# Designing a minibinder against a plant short-chain dehydrogenase

The target was a short-chain dehydrogenase from a flowering plant (Mesangiospermae), possibly a single domain of the full protein.

Target sequence: MRGHNSMENQGKKVLLTSNGDEISINIAYHLAQRGCRLVLMGNEGQLRSAADKIKGSLSGVVSVEVVGLDMEEESEAVFDDAVEKARRVLGNLDAFVNCYSYEGELTD

Starting sequence of the 69-residue minibinder: QRVRRTFALVPVRTGRAFGIALADDPRDLEELLPPARDIDPSQVVEPSKAPFPLGGRTYRLARVILPIR

The predicted pose of the binder on its target:
Amino acid sequence: MRGHNSMENQGKKVLLTSNGDEISINIAYHLAQRGCRLVLMGNEGQLRSAADKIKGSLSGVVSVEVVGLDMEEESEAVFDDAVEKARRVLGNLDAFVNCYSYEGELTD
Amino acid sequence: QRVRRTFALVPVRTGRAFGIALADDPRDLEELLPPARDIDPSQVVEPSKAPFPLGGRTYRLARVILPIR
């Protein structure tokens, strides 16, 4: 008889910001494995590749969405649109996991 | 000046930002996040207009610029 998964973590909503590094992607993998609903925010190409790997590695119902947002994006409208996209997927948050860090020169 | 660019959640009422995750089990996340610290409101850039409810409070996602030592 197949065990039925009693999902206290299923549907928990997580926004995870990431540079696409191995550590943050491993966190995303574990959260998805627990049945969390994820939005990954950061470099779209890197994160879409990571999301595809997570979905491929975990059969069944896996909710991993990607919202692209370049940290150096200067448009407030683009930033707001990205946040709106994430908010439409999640509604509210049960957790915010900030794994994004980008170093550079301030050229003001 | 070299800076670190990152994200934070800004509480709607106080304007102070935290650079750490709010989770239902902080020990699961503690090793992977920078230590919590106060963020100068002048370092907060372009908080989102749409709020995110979390844990009975309301936050705005913001970009933050921090100096590097």
């Amino acid at each position: 008889m197949r065990g039925h998964n009693s999902m206290e973590n299923q549907g928990k909503k997580v926004l995870l910001t990431s540079n696409g590094d191995e550590i943050s992607i491993n966190i995303a993998y574990h959260l998805a494995q627990r049945g969390c609903r994820l939005v990954l925010m950061g470099n779209e190409g890197q994160l879409r590749s990571a999301a595809d790997k997570i979905k491929g590695s975990l059969s069944g119902v896996v909710s991993v969405e990607v919202v692209g947002l370049d940290m150096e994006e200067e448009s407030e409208a683009v930033f707001d649109d990205a946040v709106e996209k994430a908010r439409r997927v999640l509604g509210n948050l049960d957790a915010f996991v900030n794994c994004y860090s980008y170093e550079g020169e301030l050229t003001d | 000046q070299r800076v670190r660019r990152t994200f934070a959640l800004v509480p709607v009422r106080t304007g102070r930002a935290f650079g750490i995750a709010l989770a239902d089990d902080p020990r699961d996340l503690e090793e992977l996040l920078p230590p919590a610290r106060d963020i100068d409101p002048s370092q907060v850039v372009e908080p989102s207009k749409a709020p995110f409810p979390l844990g009975g409070r309301t936050y705005r996602l913001a970009r933050v610029i921090l100096p590097i030592r």

The site combined an extended stretch of the target, from Asn92 to Leu106, with a hydrophobic surface that included Leu15, Met41, Met71, Phe79 and Val83. Acidic target residues such as Glu76, Asp80 and Glu103 lay around it. The binder's first strand paired with the target backbone between Tyr102 and Leu106.

All structures and outcomes here were predicted by models, and none was tested by experiment. Each step made one or more swaps in the parent sequence, the best design up to that point. Swapped positions always belong to the binder.

## Step 1: Arg27Glu

Arg27, in the binder's first helix, had no stable contact with the target. Reversing its charge left predicted binding about the same, and the parent sequence was kept. The glutamate found no partner either, which probably explains why the charge mattered little.

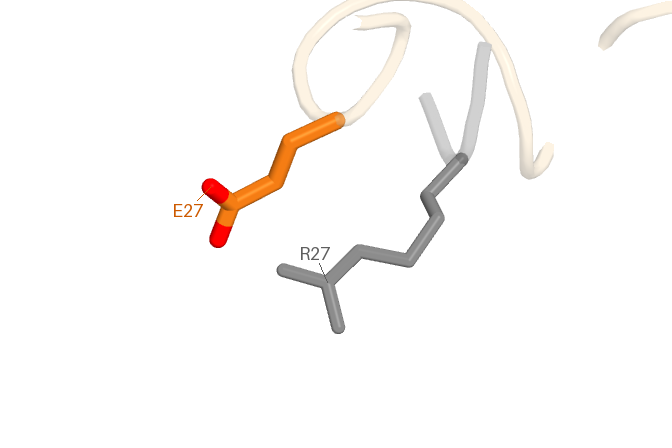
Arg27Glu, with the old side chain in gray and the new in orange; target residues, blue in these close-ups, are too distant to appear. The close-ups each come from a single predicted structure, whose polar contacts are dashed; only those that persist from model to model count as bonds in the text.

## Step 2: Asp24Gln

The loop residue Asp24 also lacked a steady partner. Glutamine was expected neither to help nor to hurt, and was not retained. It grazed the target's Asn98, apparently too lightly to matter.

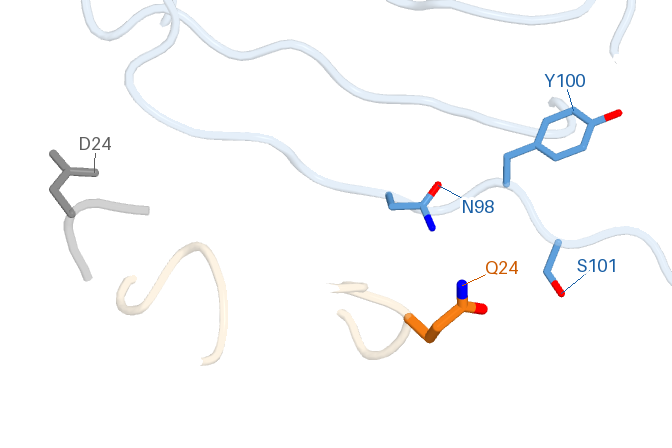
Asp24Gln near target Asn98, Tyr100 and Ser101, with the old binder overlaid on the new pose.

## Step 3: Arg63Lys

Arg63, on the fifth strand, lay against the target's Met71 and Phe79 and hydrogen-bonded to the backbone of Glu73. Predicted binding was essentially unchanged, so arginine stayed. Lysine kept those contacts and added a hydrogen bond to the Met71 backbone. Both residues offer a long hydrocarbon stem with a positive tip, which likely made them interchangeable.

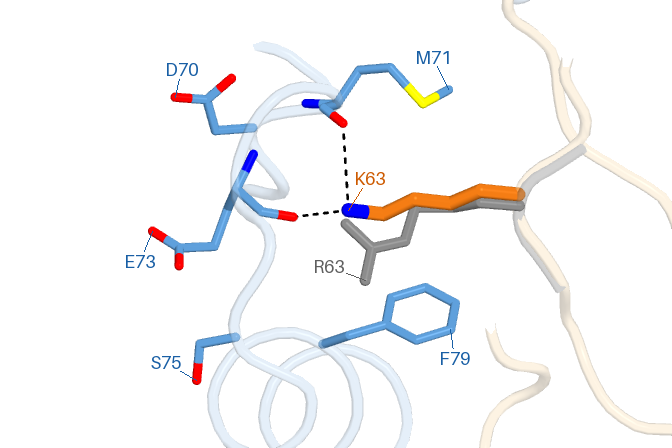
Arg63Lys beside target Met71, Glu73 and Phe79.

## Step 4: Phe52Tyr/Leu54Glu/Leu61Phe

On the fourth strand, Phe52 nestled among the target's Leu15, Val83, Ala86, Arg87 and Leu93, while Leu54 touched Leu93 and Asp94. Leu61, on the fifth, met target Met41, Phe79, Val83 and Phe96.

The variant was a poorer predicted binder and was dropped. It had no reliable pose. A buried hydroxyl, an acid beside Asp94 or a crowding ring could each have been responsible.

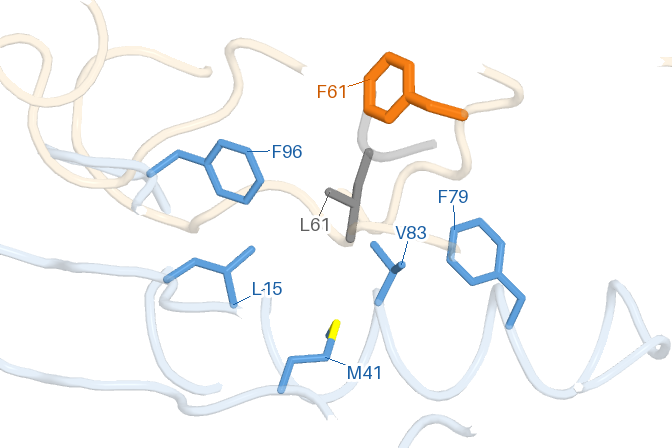
Leu61Phe, overlaid on the parent pose, among target Leu15, Met41, Phe79, Val83 and Phe96.

## Step 5: Arg63Asp

This swap put a short acid where arginine had reached the target's Met71, Phe79 and Glu73. It was expected to hurt and was discarded, with no dependable pose to inspect. Unlike lysine, aspartate lacks a long stem, and its charge would probably be unwelcome near the target's Asp70 and Glu73.

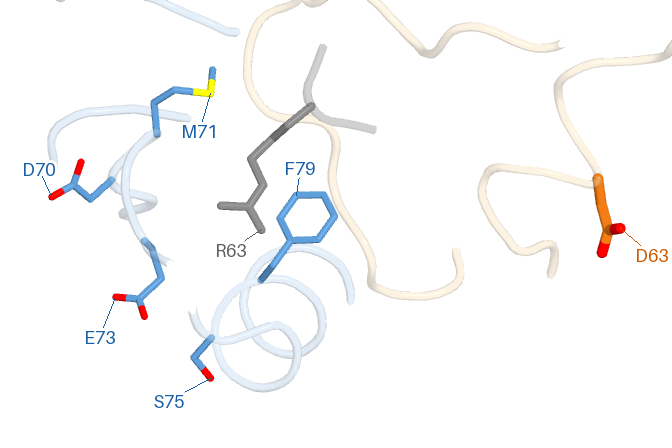
Arg63Asp, overlaid on the parent pose, near target Asp70, Met71, Glu73 and Phe79.

## Step 6: Val3Ala/Ala21Tyr/Ile68Phe

Val3, in the first strand, paired with the backbone of target Gly104 and leaned on Leu106. Ala21, in the third strand, skimmed target Asn98, and the loop residue Ile68 rested on Glu103.

Predicted binding was weaker, and the parent sequence stood. The model could not place the variant with confidence. Lost packing at position 3 and added bulk at 21 or 68 were all plausible causes.

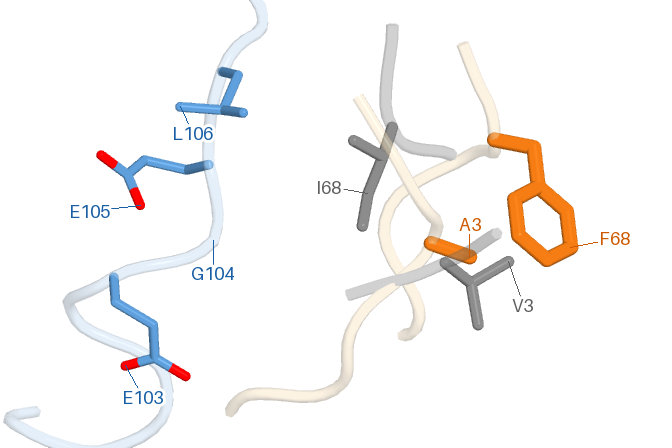
Val3Ala and Ile68Phe along target Glu103 to Leu106.

## Step 7: Ile20Val

Ile20, in the third strand, made only glancing contact with the target's Phe96. Valine made no appreciable difference to predicted binding and was not adopted. It brushed Phe96 and Asn98, suggesting that isoleucine's extra carbon had contributed little.

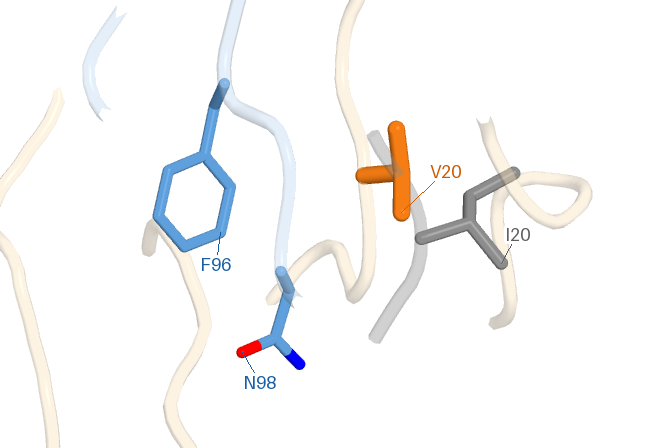
Ile20Val near target Phe96 and Asn98.

## Step 8: Leu54His

Leu54 sat against the target's Leu93 and Asp94. The histidine variant was a comparable predicted binder, so leucine remained. Histidine still touched Asp94 and hydrogen-bonded to the Leu93 backbone, while binder Leu9 and Leu61 gained packing on target Leu93 and Leu15, respectively. The position seemed able to trade hydrophobic contact for a polar one.

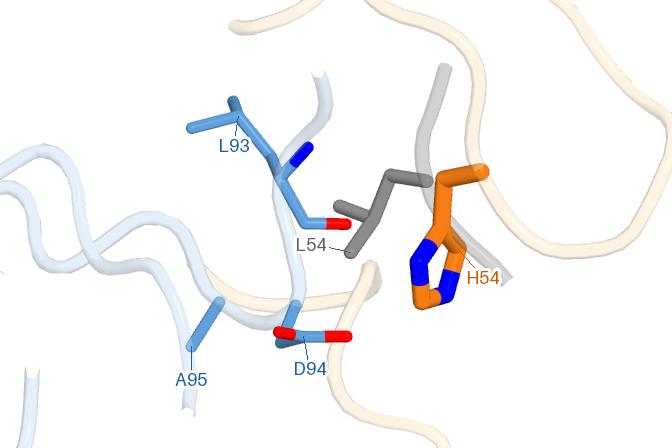
Leu54His beside target Leu93, Asp94 and Ala95.

## Step 9: Gly19Pro

Gly19 lay in a loop just before the third strand, without lasting target contact. Predicted binding was stronger with proline, and this variant became the parent sequence.

Proline itself only grazed the target's Phe96. However, binder Ile20 and Asp24 gained backbone hydrogen bonds with target Asn98 and Asp94, respectively, and binder Ala23 settled on Ala95. Proline restricts backbone motion, so it may have held this segment in a shape suited to pairing.

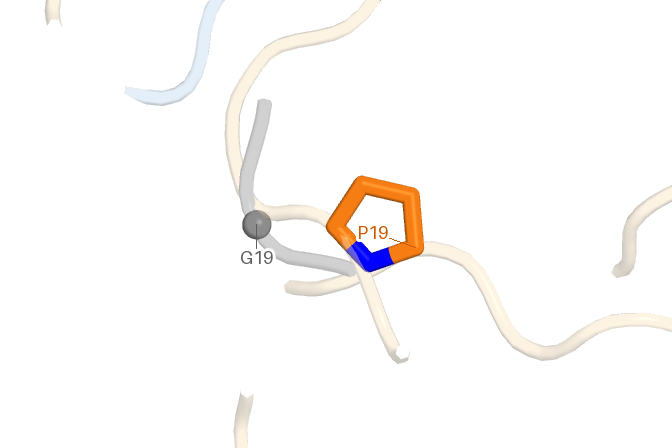
Gly19Pro, with the old binder overlaid on the new pose and no target residue close enough to draw.

## Step 10: Leu9Gln/Ser48Gln/Leu61Trp

Leu9, in the first strand, touched the target's Phe96, and the loop residue Ser48 lay on Phe79 and Val83. Leu61 contacted all of these and Met41.

The result was a far poorer predicted binder with no credible pose, and it was rejected. The swaps may have made a hydrophobic patch too polar or too crowded, but their effects could not be separated.

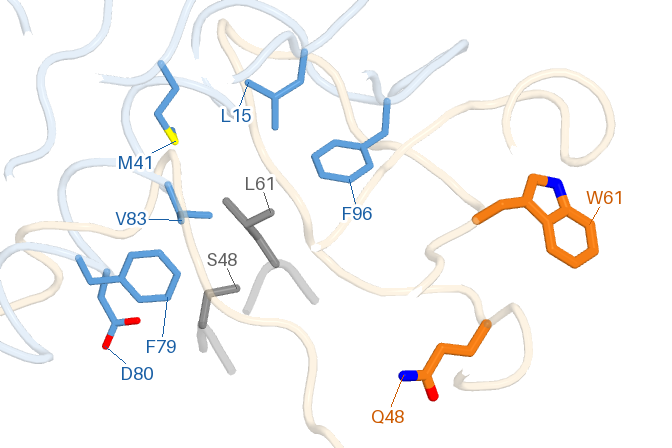
Leu61Trp and Ser48Gln, overlaid on the parent pose, near target Met41, Phe79, Val83 and Phe96.

## Step 11: Pro47Val

The loop residue Pro47 lightly touched the target's Phe79. Valine was expected to hurt, so proline stayed. The light contact persisted, and binder Glu46 also reached Phe79. Farther away, binder Ile20 and Leu22 lost backbone bonds with target Asn98 and Phe96, and binder Ala23 left Ala95. A looser loop may have shifted how the binder sat.

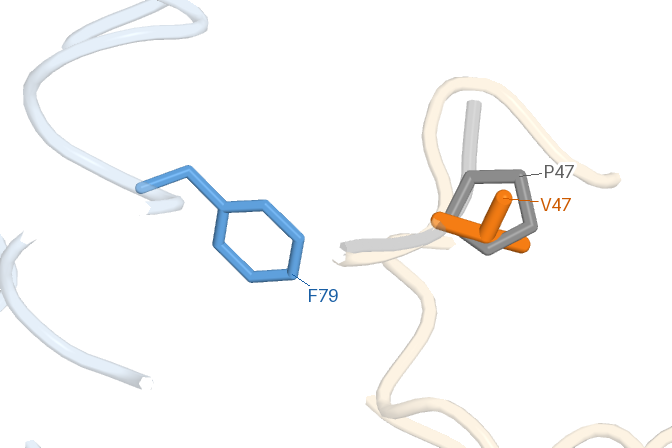
Pro47Val next to target Phe79.

## Step 12: Pro11Asp

Pro11, in the first strand, had no persistent contact with the target. Predicted binding became far stronger, and the swap was carried forward.

Aspartate had no steady partner either, and the only gain was binder Leu29 meeting target Ala95, too little to explain the effect. Proline lacks the backbone NH used in strand pairing, so its removal may have improved the binder's own fold.

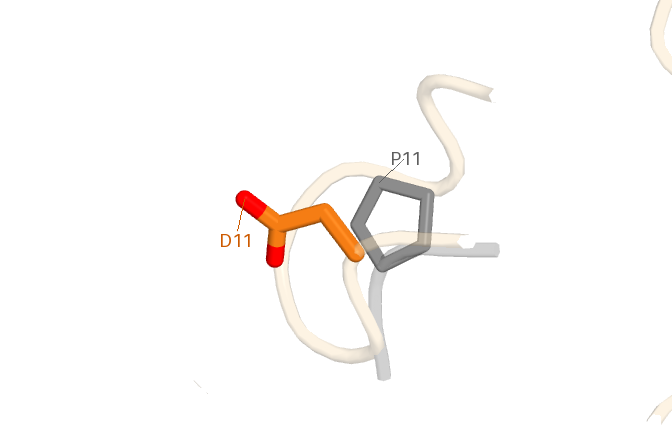
Pro11Asp, with no target residue close enough to draw.

## Step 13: Glu46His

Glu46 sat in a loop near the like-charged target residue Glu76. Predicted binding hardly moved, and the parent sequence was unchanged. Histidine rested on Glu76 without that repulsion, but binder Asp24 now approached target Asp94, and binder Leu29 and Leu54 left Ala95, with Leu29 moving to target Leu31 and Cys36. The gains and losses may have cancelled.

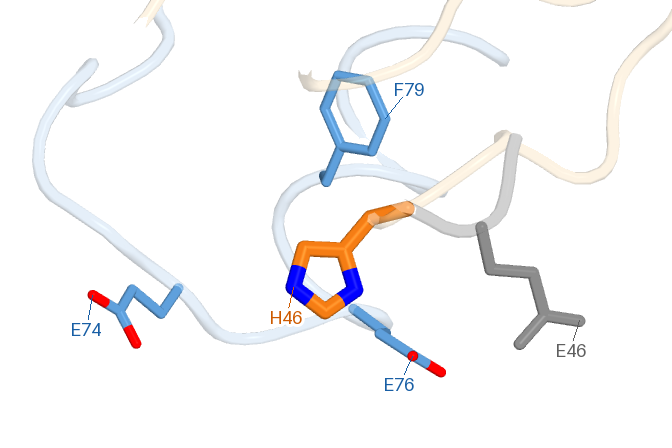
Glu46His near target Glu74, Glu76 and Phe79.

## Step 14: Pro19Val/Ser48Gly/Lys49Gln

All three positions lay in loops. Pro19 now hydrogen-bonded through its backbone to the target's Asn98, Ser48 contacted Phe79 and Val83, and Lys49 lay against Asp80 and bonded to it through its backbone.

Predicted binding was much weaker, and the swaps were discarded. Those backbone bonds survived, but Gly48 only skimmed target Phe79 and Asp80, Gln49 no longer packed on Asp80, and binder Asp28 lost its bond to target Arg34. Greater flexibility and thinner packing were possible causes, with no single swap isolated.

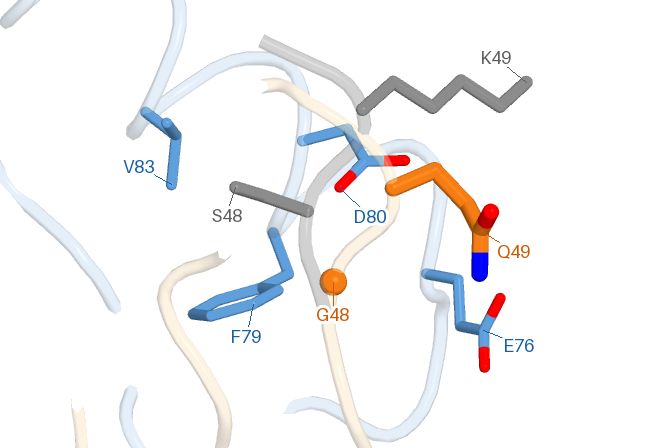
Ser48Gly and Lys49Gln near target Phe79, Asp80 and Val83.

## Step 15: Leu9Lys

Leu9 packed against the ring of the target's Phe96. Lysine was expected to hurt badly and was not kept. It made no stable contact, and binder Phe7, Pro19 and Ile20 lost their hydrogen bonds with target Asn98, despite some new packing nearby. Leucine probably served as a hydrophobic anchor, a reading consistent with the Leu9Gln combination in step 10.

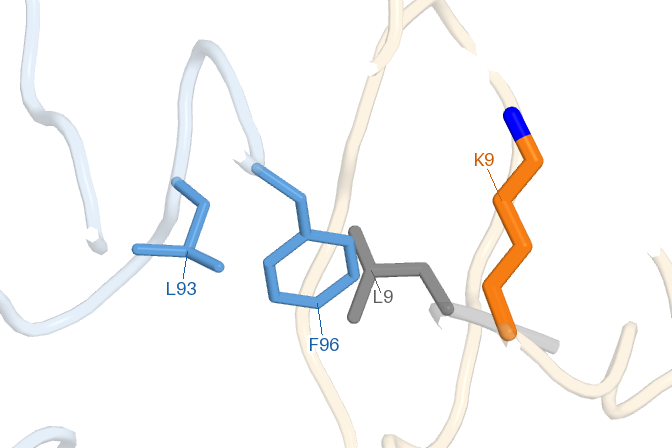
Leu9Lys near target Leu93 and Phe96.

## Step 16: Pro53Asp

Pro53, in the fourth strand, touched the target's Asn92 and paired with the backbone of Leu93. The aspartate variant was a better predicted binder and became the parent sequence.

It kept the Leu93 bond but lost the Asn92 contact. Elsewhere, binder Pro19 replaced Ile20 in pairing with target Asn98, binder Ala21 paired with Phe96, and binder Leu22 met Ala95. Removing a strand proline may have let the backbones align more comfortably.

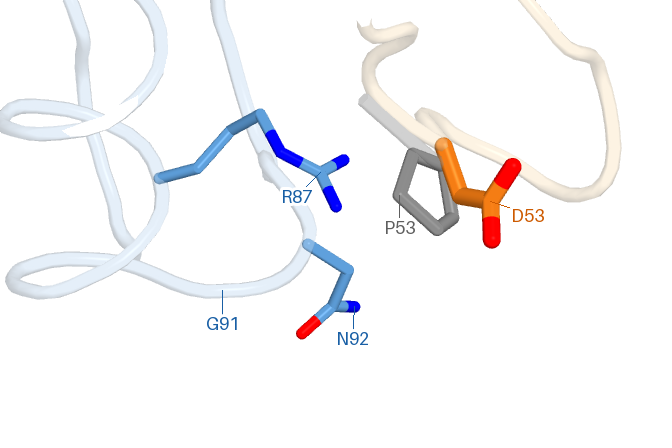
Pro53Asp near target Arg87, Gly91 and Asn92.

## Step 17: Ala8Thr/Pro26Ala/Lys49Arg

Ala8, in the first strand, grazed the target's Phe96. In the loops, Pro26 had no steady partner, and Lys49 lay on and bonded to target Asp80.

Together the swaps were expected to help, and all three were carried forward. Thr8 still only grazed Phe96, Arg49 kept just the backbone bond to Asp80, and Ala26 reached target Asp94. Binder Asp25 gained a salt bridge with target Lys12, though it also neared the like-charged Asp94, and binder Leu29 met target Cys36. A repositioned loop might explain the gain, but no swap could be credited alone.

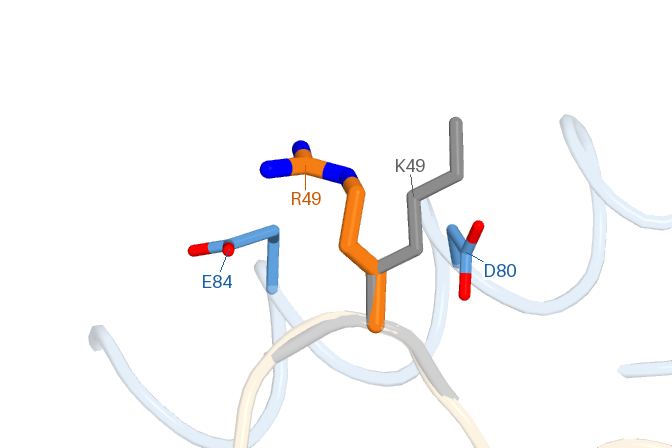
Lys49Arg near target Asp80 and Glu84.

## Step 18: Thr6Phe

Thr6, in the first strand, hydrogen-bonded to the target's Asn98 and the backbone of Tyr100. Predicted binding stayed roughly level, and threonine was retained. Phenylalanine gave up those bonds and merely brushed Asn98, Tyr100 and Ser101, so the threonine's bonds appeared dispensable.

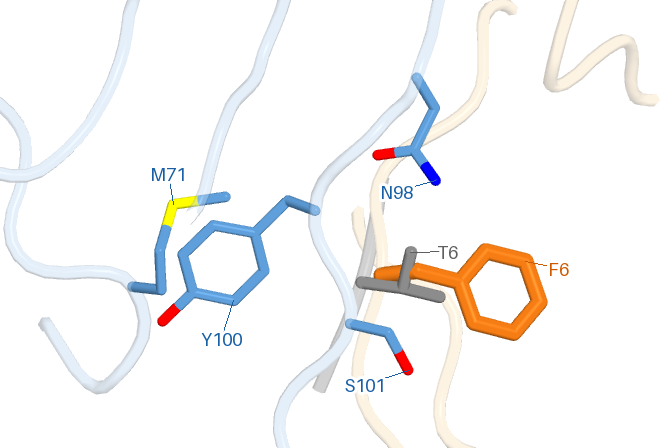
Thr6Phe near target Met71, Asn98, Tyr100 and Ser101.

## Step 19: Ile20Ala/Ala21Glu/Glu31Arg

Ile20 skimmed the target's Phe96, and Ala21 paired with its backbone. Glu31, in the first helix, formed a salt bridge with target Arg34.

This was a poorer predicted binder, and the parent sequence stood. The Phe96 contacts persisted, but Arg31 had no stable partner, binder Ala26 left target Asp94, and binder Phe52 left Ala86. Losing the salt bridge was a plausible cause, although the other swaps may have contributed.

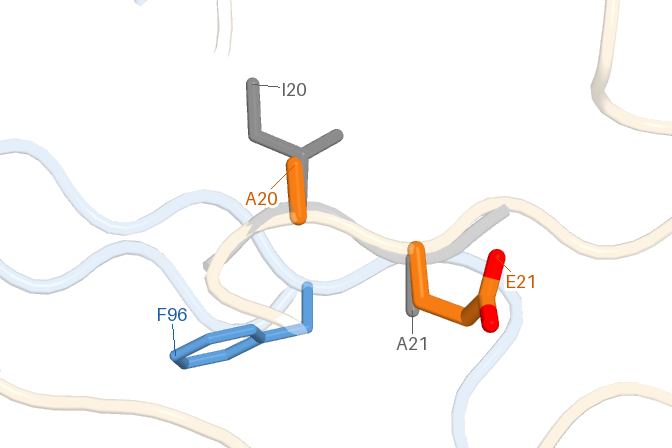
Ala21Glu and Ile20Ala beside target Phe96.

## The final design

The best design came from step 17 and carried Ala8Thr/Pro11Asp/Gly19Pro/Pro26Ala/Lys49Arg/Pro53Asp. Its predicted binding was far stronger than that of the starting design, and its interface was modelled with confidence.

Final sequence: QRVRRTFTLVDVRTGRAFPIALADDARDLEELLPPARDIDPSQVVEPSRAPFDLGGRTYRLARVILPIR

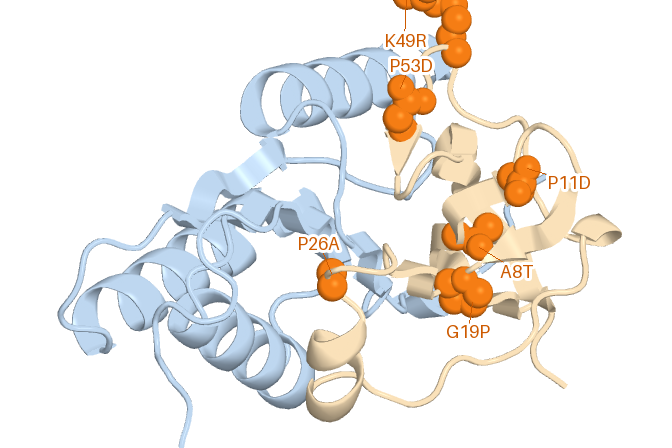
The final complex, with the target in pale blue, the binder in pale orange and side chains that differ from the start as orange spheres.

## What this target wants from a binder

The predictions favored backbone pairing along the target's Leu93 to Leu106, supplied by binder residues 1 to 5, 19 to 23 and 53. They preferred proline at loop positions 19 and 47, but aspartate over proline at strand positions 11 and 53.

Hydrophobic packing came from binder Phe7, Leu9, Phe52 and Leu61, with Leu9 on target Phe96 the best supported by a single swap. Position 63 favored a long, positive side chain. At the edges, binder Arg2 and Arg4 formed salt bridges with target Glu103, and binder Asp28 and Glu31 with Arg34, though these were never probed singly. Binder positions 6, 20, 24, 27, 46 and 54 tolerated the single swaps tried.

The predictions argued against lysine at position 9 and aspartate at 63. More tentatively, since these came only in combinations, they disfavored large rings at 61, replacing the small serine at 48 and reversing the charge at 31.